# A helical minibinder on the loops of a discoidin domain

A tyrosine flanked by a methionine and a proline stood at the centre of the binding site, offering an aromatic ring to pack against and a hydroxyl for hydrogen bonding. It lay among the surface loops of the target, a discoidin domain-containing protein from an unclassified Nostoc, of which the sequence here may be a single domain.

Target sequence: MPQIKDIAITKTVAGNDDLLIMQNPETGETYNITGANFLKGASSSTTTPPVQPTSNKLTGVAFGTSPAYTSGREYDKAFDGNTSTIFDFMYPSGGYCGIDLGPSNAKKLTKVRVYPRQDAGVQTRTTGAKIQGSNTAQDSGYVDLFTFPSTPDINTWYEGTITTSTAYRYLRYYGADNTYCNVSEVEFYGT

Starting binder, 89 residues: MKKLSKKARKELASLLEQAIQEGLGGIIEEFLEEAEEAEEEDLPRLASDFVGKIWEKDPDLGKRLQKFMMKNEKKMEEVAEAIEEFMNH

Modelled complex:
Amino acid sequence: MPQIKDIAITKTVAGNDDLLIMQNPETGETYNITGANFLKGASSSTTTPPVQPTSNKLTGVAFGTSPAYTSGREYDKAFDGNTSTIFDFMYPSGGYCGIDLGPSNAKKLTKVRVYPRQDAGVQTRTTGAKIQGSNTAQDSGYVDLFTFPSTPDINTWYEGTITTSTAYRYLRYYGADNTYCNVSEVEFYGT
Amino acid sequence: MKKLSKKARKELASLLEQAIQEGLGGIIEEFLEEAEEAEEEDLPRLASDFVGKIWEKDPDLGKRLQKFMMKNEKKMEEVAEAIEEFMNH
């Protein structure tokens, strides 16, 4: 049986279906575990988390850049609750999609969730996208609230936690350059 | 059919000249080939694809080209004709 140190290939991140070999140091028994099941055990440590203020999913009137690259991929598809539909702005850069919470109804954003475009393997197009808030207009007065780091994984939500003392009426996802503002879903949460 | 303004044609020529100087003439030719076979309503999408390919090679040039295409979105047939004239001149 080859020793572990003699394996020529090294991974930096275990996949969910990868197998890890474990050995009981007292008995010498060996067994395997999937990457996914190993992570379940590591995450089972009990600590009392800080009490978080209740955040609600925010709703509003969808807005965004037009036109879509193709019919059926307009900005409202980022807010329809369907991860199989996408926003696909006509042009490579400068696209955005967002919600108008309404006059006198600004909220403090606390969390954002996004589901990247999955088809054609372009889920990384969410990388570098910005979450922004404005009290001026749908297309101006925005400040950056969060920037997504790398989004390499498929079929998953990416979350961002935001701490802001300012309530905003207009909340948007601003696509990174050369991404066509591709996103399947955007969810805003706040108080 | 309205032709592009003198200002718009000058802006376009400047962008195309820079693209050619950078060795991106093949991307321009690919756009013209696609545009010749396309319906008029598909030209904005083809122009956007052209912008994206330029952007991959030179982001500053890509940005300027996108601004031009967005400004002239309703005149894409005229834009394609102007590009063809520039390339045949």

All structures and all shifts in binding described here were computed, and none was checked by measurement.

The central tyrosine was the target's Tyr91. Helix 3 of the binder ran across the site, reaching the target's Tyr69 at one end and its Asp177 and Asn178 at the other. Helix 4 and the following loop also met Tyr91. Each step was made on the running best and compared with it.

## Helix 4 beside the central tyrosine

Step 1 was M69W/M70L, in helix 4. The binder's Met69 had only grazed the target's Tyr91, while Met70 packed against it. The variant was predicted to bind about as well as the start, which remained the running best. Trp69 still grazed the tyrosine and Leu70 still packed there, suggesting that the new hydrophobic side chains did much the same work as the old. Elsewhere, the binder's Val51 gained contact with Tyr91 and its Trp55 with the target's Gly94, but hydrogen bonds to the target's Tyr69 were lost.

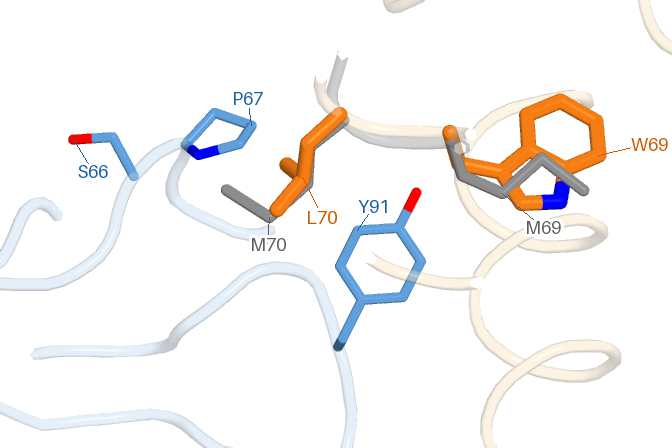
M69W/M70L near the target's Ser66, Pro67 and Tyr91, with the old binder laid onto the new pose, old side chains gray, new ones orange and target residues blue. Only one of the repeated predictions is pictured each time, with dashes for its possible hydrogen bonds; some don't hold up in repeat predictions, and the text doesn't count them.

Step 2, Q66T, shortened a helix 4 residue that packed on Tyr91 and hydrogen-bonded to the backbone of the target's Ser93. Predicted binding was essentially unchanged, and Gln66 stayed. Threonine kept the packing but lost the bond. The bonds to the target's Tyr69 disappeared again, while small packing contacts formed elsewhere. A small polar residue apparently fitted here even without reaching Ser93.

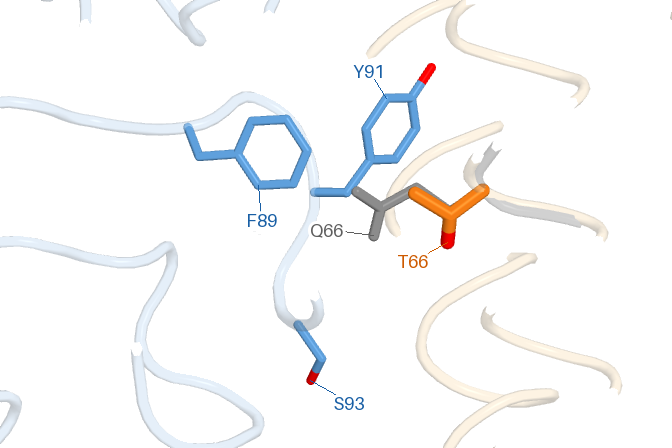
Q66T with the target's Phe89, Tyr91 and Ser93, the old binder laid onto the new pose.

## Around Met90, Tyr91 and Pro92

Step 3 combined S48I in helix 3 with E73N in the loop after helix 4. Ser48 had hydrogen-bonded to the backbone of the target's Met90 and packed on Met90 and Tyr91. Glu73 had touched the target's Pro67 and hydrogen-bonded to Tyr91. The pair was predicted to bind far worse and was dropped. No reliable arrangement of the complex emerged. Isoleucine has no hydroxyl and asparagine is shorter than glutamate, so either change could have broken a hydrogen bond.

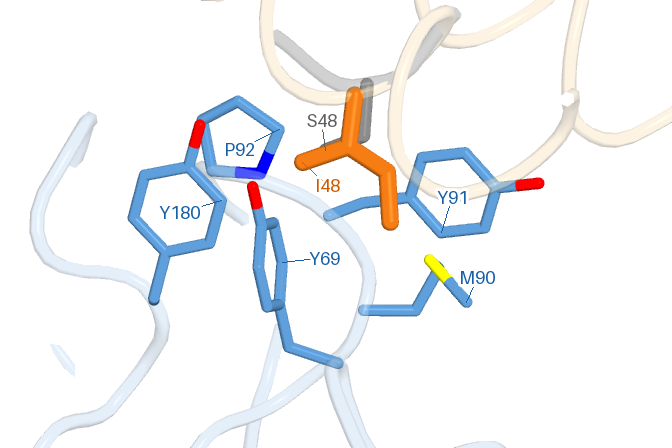
S48I laid onto the earlier pose, with the target's Tyr69, Met90, Tyr91, Pro92 and Tyr180.

Step 4, V51I, added one carbon to a helix 3 side chain that rested on the target's Pro92. This variant was predicted to bind better and became the running best. Ile51 packed on both Pro92 and Tyr91, although the binder's Ser48 lost its contact with the tyrosine. The longer branch probably covered more of the nonpolar surface formed by the two rings.

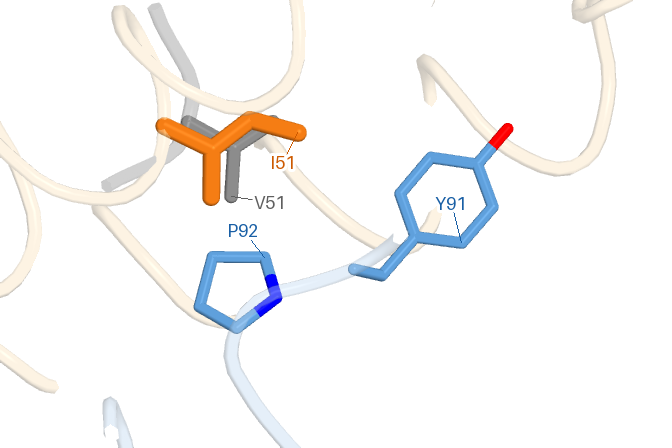
V51I beside the target's Tyr91 and Pro92.

In step 5, Q66L replaced the glutamine that linked the target's Tyr91 and Ser93. The prediction was for far worse binding, and the change was discarded. The binder could not be placed with confidence. Losing the Ser93 bond seemed an insufficient explanation, since threonine had lost it too. More likely, a bulkier, wholly nonpolar group sat poorly beside the target's polar backbone.

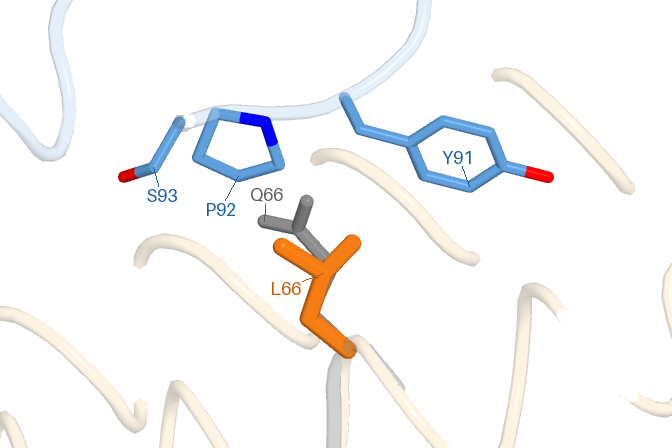
Q66L laid onto the earlier pose, with the target's Tyr91, Pro92 and Ser93.

## The Asn178 edge

Step 6 was E56D/E84L. Glu56, in helix 3, had barely reached the target's Asn178, and Glu84, in helix 5, had no steady contact with the target. Together they were predicted to bind better, and both were carried forward. Asp56 hydrogen-bonded to Asn178, while Leu84 remained out of contact. The shorter acid may have held its carboxylate in a better position for the asparagine amide, but neither change was tested alone, so the gain belonged to the pair.

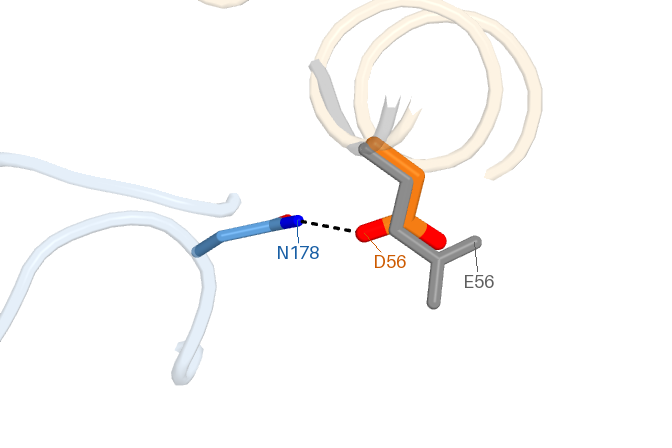
E56D next to the target's Asn178.

Step 7, D56V/M69W, altered the aspartate bonded to Asn178 and the methionine at the fringe of Tyr91. The variant was predicted to bind worse, so the running best stood. Val56, which has no polar side-chain group, only brushed Asn178, and Trp69 made no steady contact. The binder's Ile51 and Glu73 also lost their hold on Tyr91. Any of these losses could have contributed, and the two changes could not be separated.

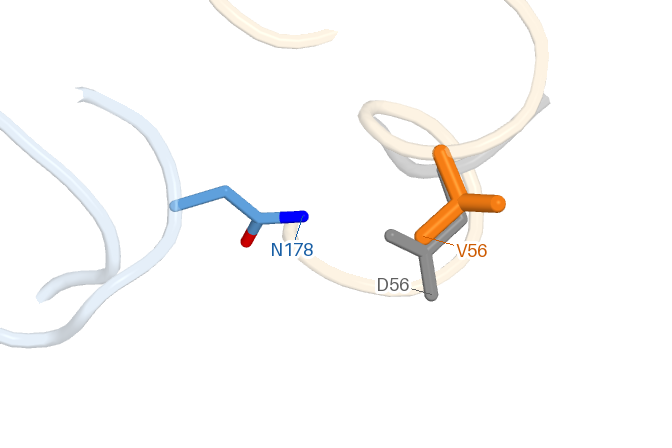
D56V next to the target's Asn178.

## The surface from Tyr91 to Ser93

Step 8, M70Q, put an amide in place of the binder methionine that packed on Tyr91. It was predicted to bind about equally well, and Met70 was retained. Gln70 packed on the same residue. With leucine also accommodated in step 1, this position seemed to need a medium-sized side chain more than a particular chemistry.

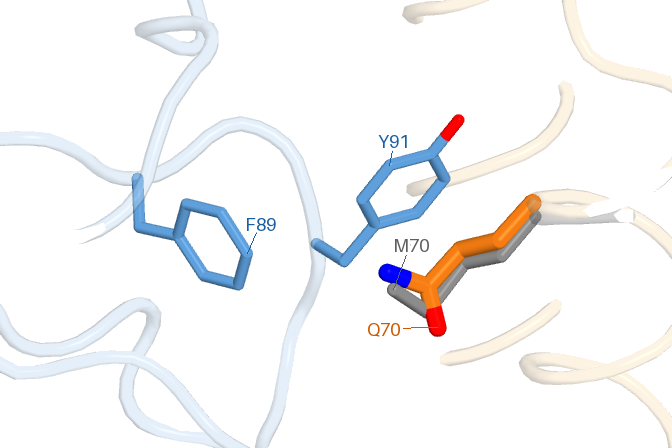
M70Q with the target's Phe89 and Tyr91.

Step 9 was I51F/W55Y, both in helix 3. Ile51 had packed on Tyr91 and Pro92, and Trp55 had lain across the target's Ser93, Asp177 and Asn178. Far worse binding was predicted, and neither change was kept. The model found no dependable binding position. Phenylalanine may have crowded a space that suited isoleucine, or tyrosine may have covered too little of the surface spanned by the tryptophan.

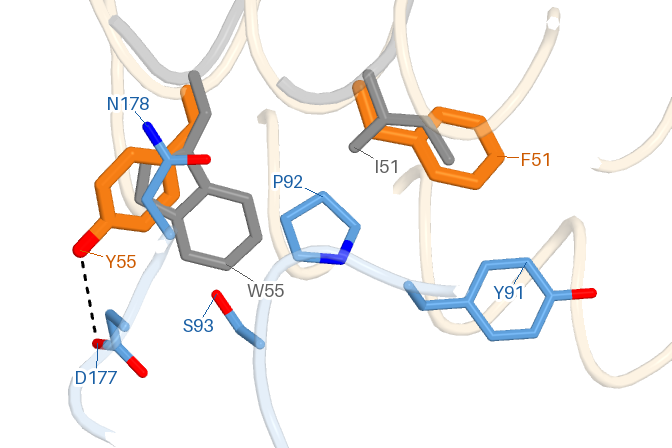
I51F/W55Y with the target's Tyr91, Pro92, Ser93, Asp177 and Asn178.

Step 10, M69K, introduced a positive charge at a binder position that scarcely touched Tyr91. The variant was predicted to bind far worse and was set aside. Its placement on the target was uncertain, and the methionine's faint contact did not explain so large an effect. Perhaps a charge was unwelcome here, or the methionine helped the binder's helices pack together.

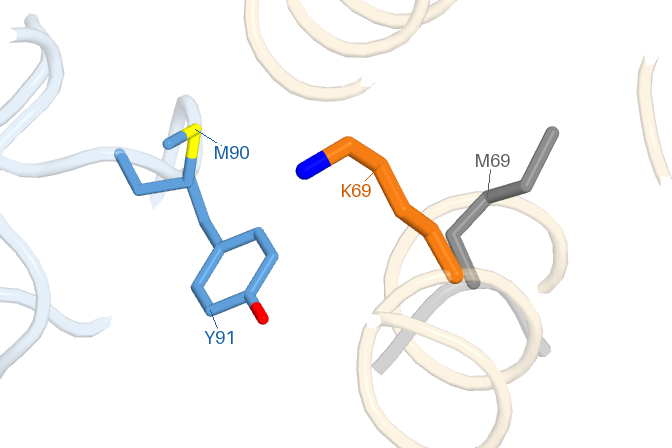
M69K near the target's Met90 and Tyr91.

In step 11, Q66W placed a large aromatic group where glutamine packed on Tyr91 and bonded to the Ser93 backbone. This variant was predicted to bind far worse, leaving the running best unchanged. Trp66 kept a hydrogen bond to that backbone but packed on Ser93 instead of Tyr91. The binder's Ser48 regained contact with the tyrosine, while Glu73 lost both its bond and its packing there. The bulky ring probably disturbed the fit around Tyr91, and a bond to Ser93 did not compensate.

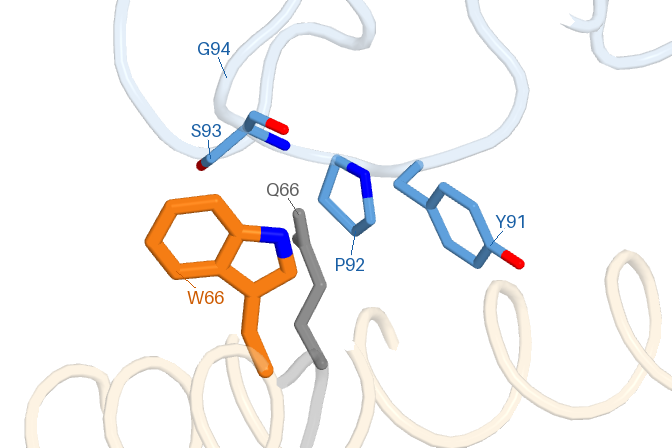
Q66W with the target's Tyr91, Pro92, Ser93 and Gly94.

Step 12, E73L, changed the binder's loop glutamate, which in the running best both hydrogen-bonded to Tyr91 and packed on it. Leucine was predicted to bind far worse and was not adopted. It made only glancing contact with the tyrosine. This single change suggested that a long side chain able to accept a bond from the tyrosine hydroxyl mattered, consistent with the loss of Glu73 contacts in steps 7 and 11.

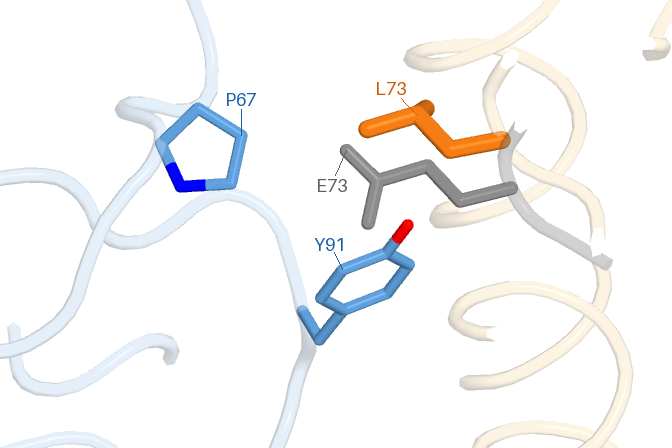
E73L near the target's Pro67 and Tyr91.

Step 13, I51P/W55M, replaced the isoleucine on Tyr91 and Pro92 and the tryptophan on Ser93, Asp177 and Asn178. The pair was predicted to bind far worse and was rejected. No trustworthy model of the complex resulted. Proline lacks the backbone NH needed within a helix, and methionine lacks the broad, flat face of tryptophan, so either could have been responsible.

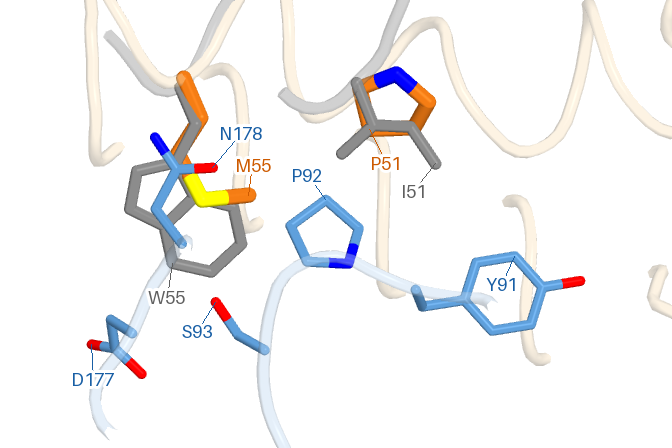
I51P/W55M laid onto the earlier pose, with the target's Tyr91, Pro92, Ser93, Asp177 and Asn178.

## The Met90 and Tyr69 side

Step 14, P44L, changed a helix 3 proline that packed on the target's Met90. The variant was predicted to bind better and took over as the running best. Leu44 reached both Met90 and Tyr91, and farther along the helix the backbone of the binder's Gly52 gained a hydrogen bond to Asn178. Leucine's greater reach probably buried more nonpolar surface, and the helix may have settled slightly differently without the proline.

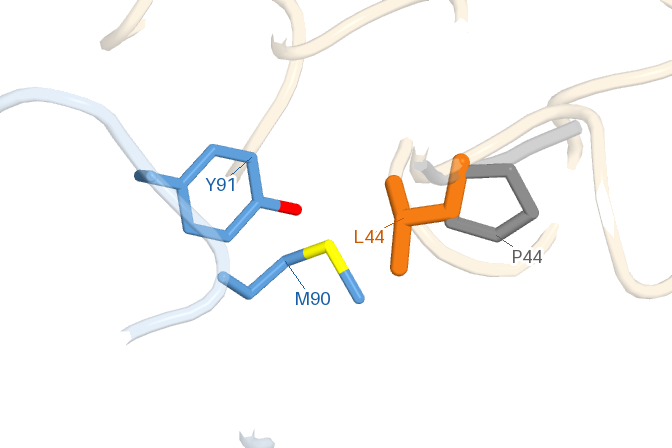
P44L against the target's Met90 and Tyr91.

Step 15 was R45F/D49I, in helix 3. Both old residues packed on the target's Tyr69, with Arg45 hydrogen-bonding to its backbone and Asp49 to its side chain. The prediction was far worse binding, so both charged residues stayed. The binder's position could not be established. Nonpolar side chains could not supply those bonds, but steps 1 and 2 had lost them without a predicted penalty. Added bulk, or loss of a possible salt bridge within the helix, may therefore have mattered too.

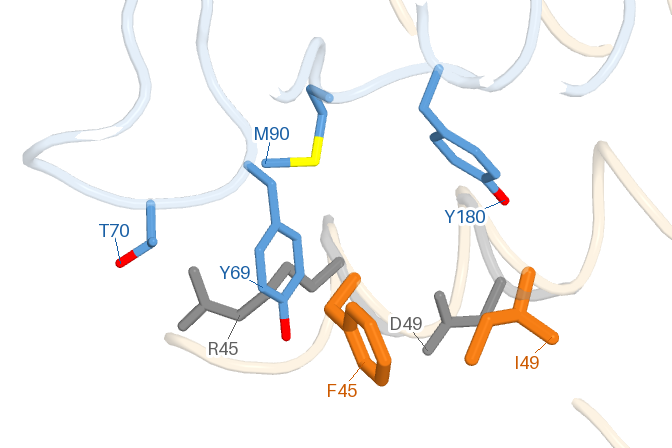
R45F/D49I with the target's Tyr69, Thr70, Met90 and Tyr180.

## The whole interface

The best design overall came from step 14 and carried P44L, V51I, E56D and E84L. It was predicted to bind far better than the start, with a confidently modelled interface.

Final binder: MKKLSKKARKELASLLEQAIQEGLGGIIEEFLEEAEEAEEEDLLRLASDFIGKIWDKDPDLGKRLQKFMMKNEKKMEEVAEAILEFMNH

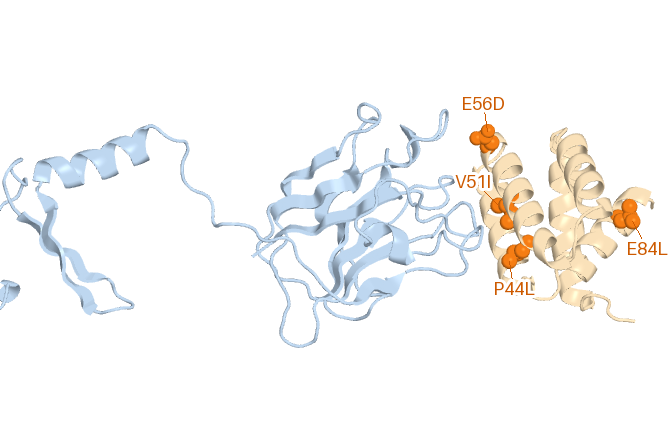
The final complex, with the target pale blue, the binder pale orange and side chains that differ from the start as orange spheres.

The predictions favored a binder that surrounded the target's Tyr91. Leucine at binder position 44 and isoleucine at 51 extended nonpolar packing from Met90 to Pro92, while Glu73 supplied a hydrogen bond to the tyrosine. Position 66 suited glutamine or threonine, and position 70 accepted methionine, leucine or glutamine.

Around this centre, the favored design kept Ser48 bonded to the target's Met90 backbone and Tyr180, Arg45 and Asp49 against its Tyr69, and Trp55 across its Ser93, Asp177 and Asn178. These binder residues were changed only in pairs, so their individual importance remained uncertain. At Asn178, the Gly52 backbone provided a bond. Asp56 was favored together with Leu84, although its own bond to Asn178 was not among the final model's main contacts.

The predictions argued against leucine or tryptophan at binder position 66, lysine at 69 and leucine at 73. They also disfavored paired changes that replaced Ile51 and Trp55 or stripped the polar groups from positions 45 and 49. On this target, they favored modestly larger side chains where the binder already packed on nonpolar surface, with the surrounding hydrogen-bonding residues preserved.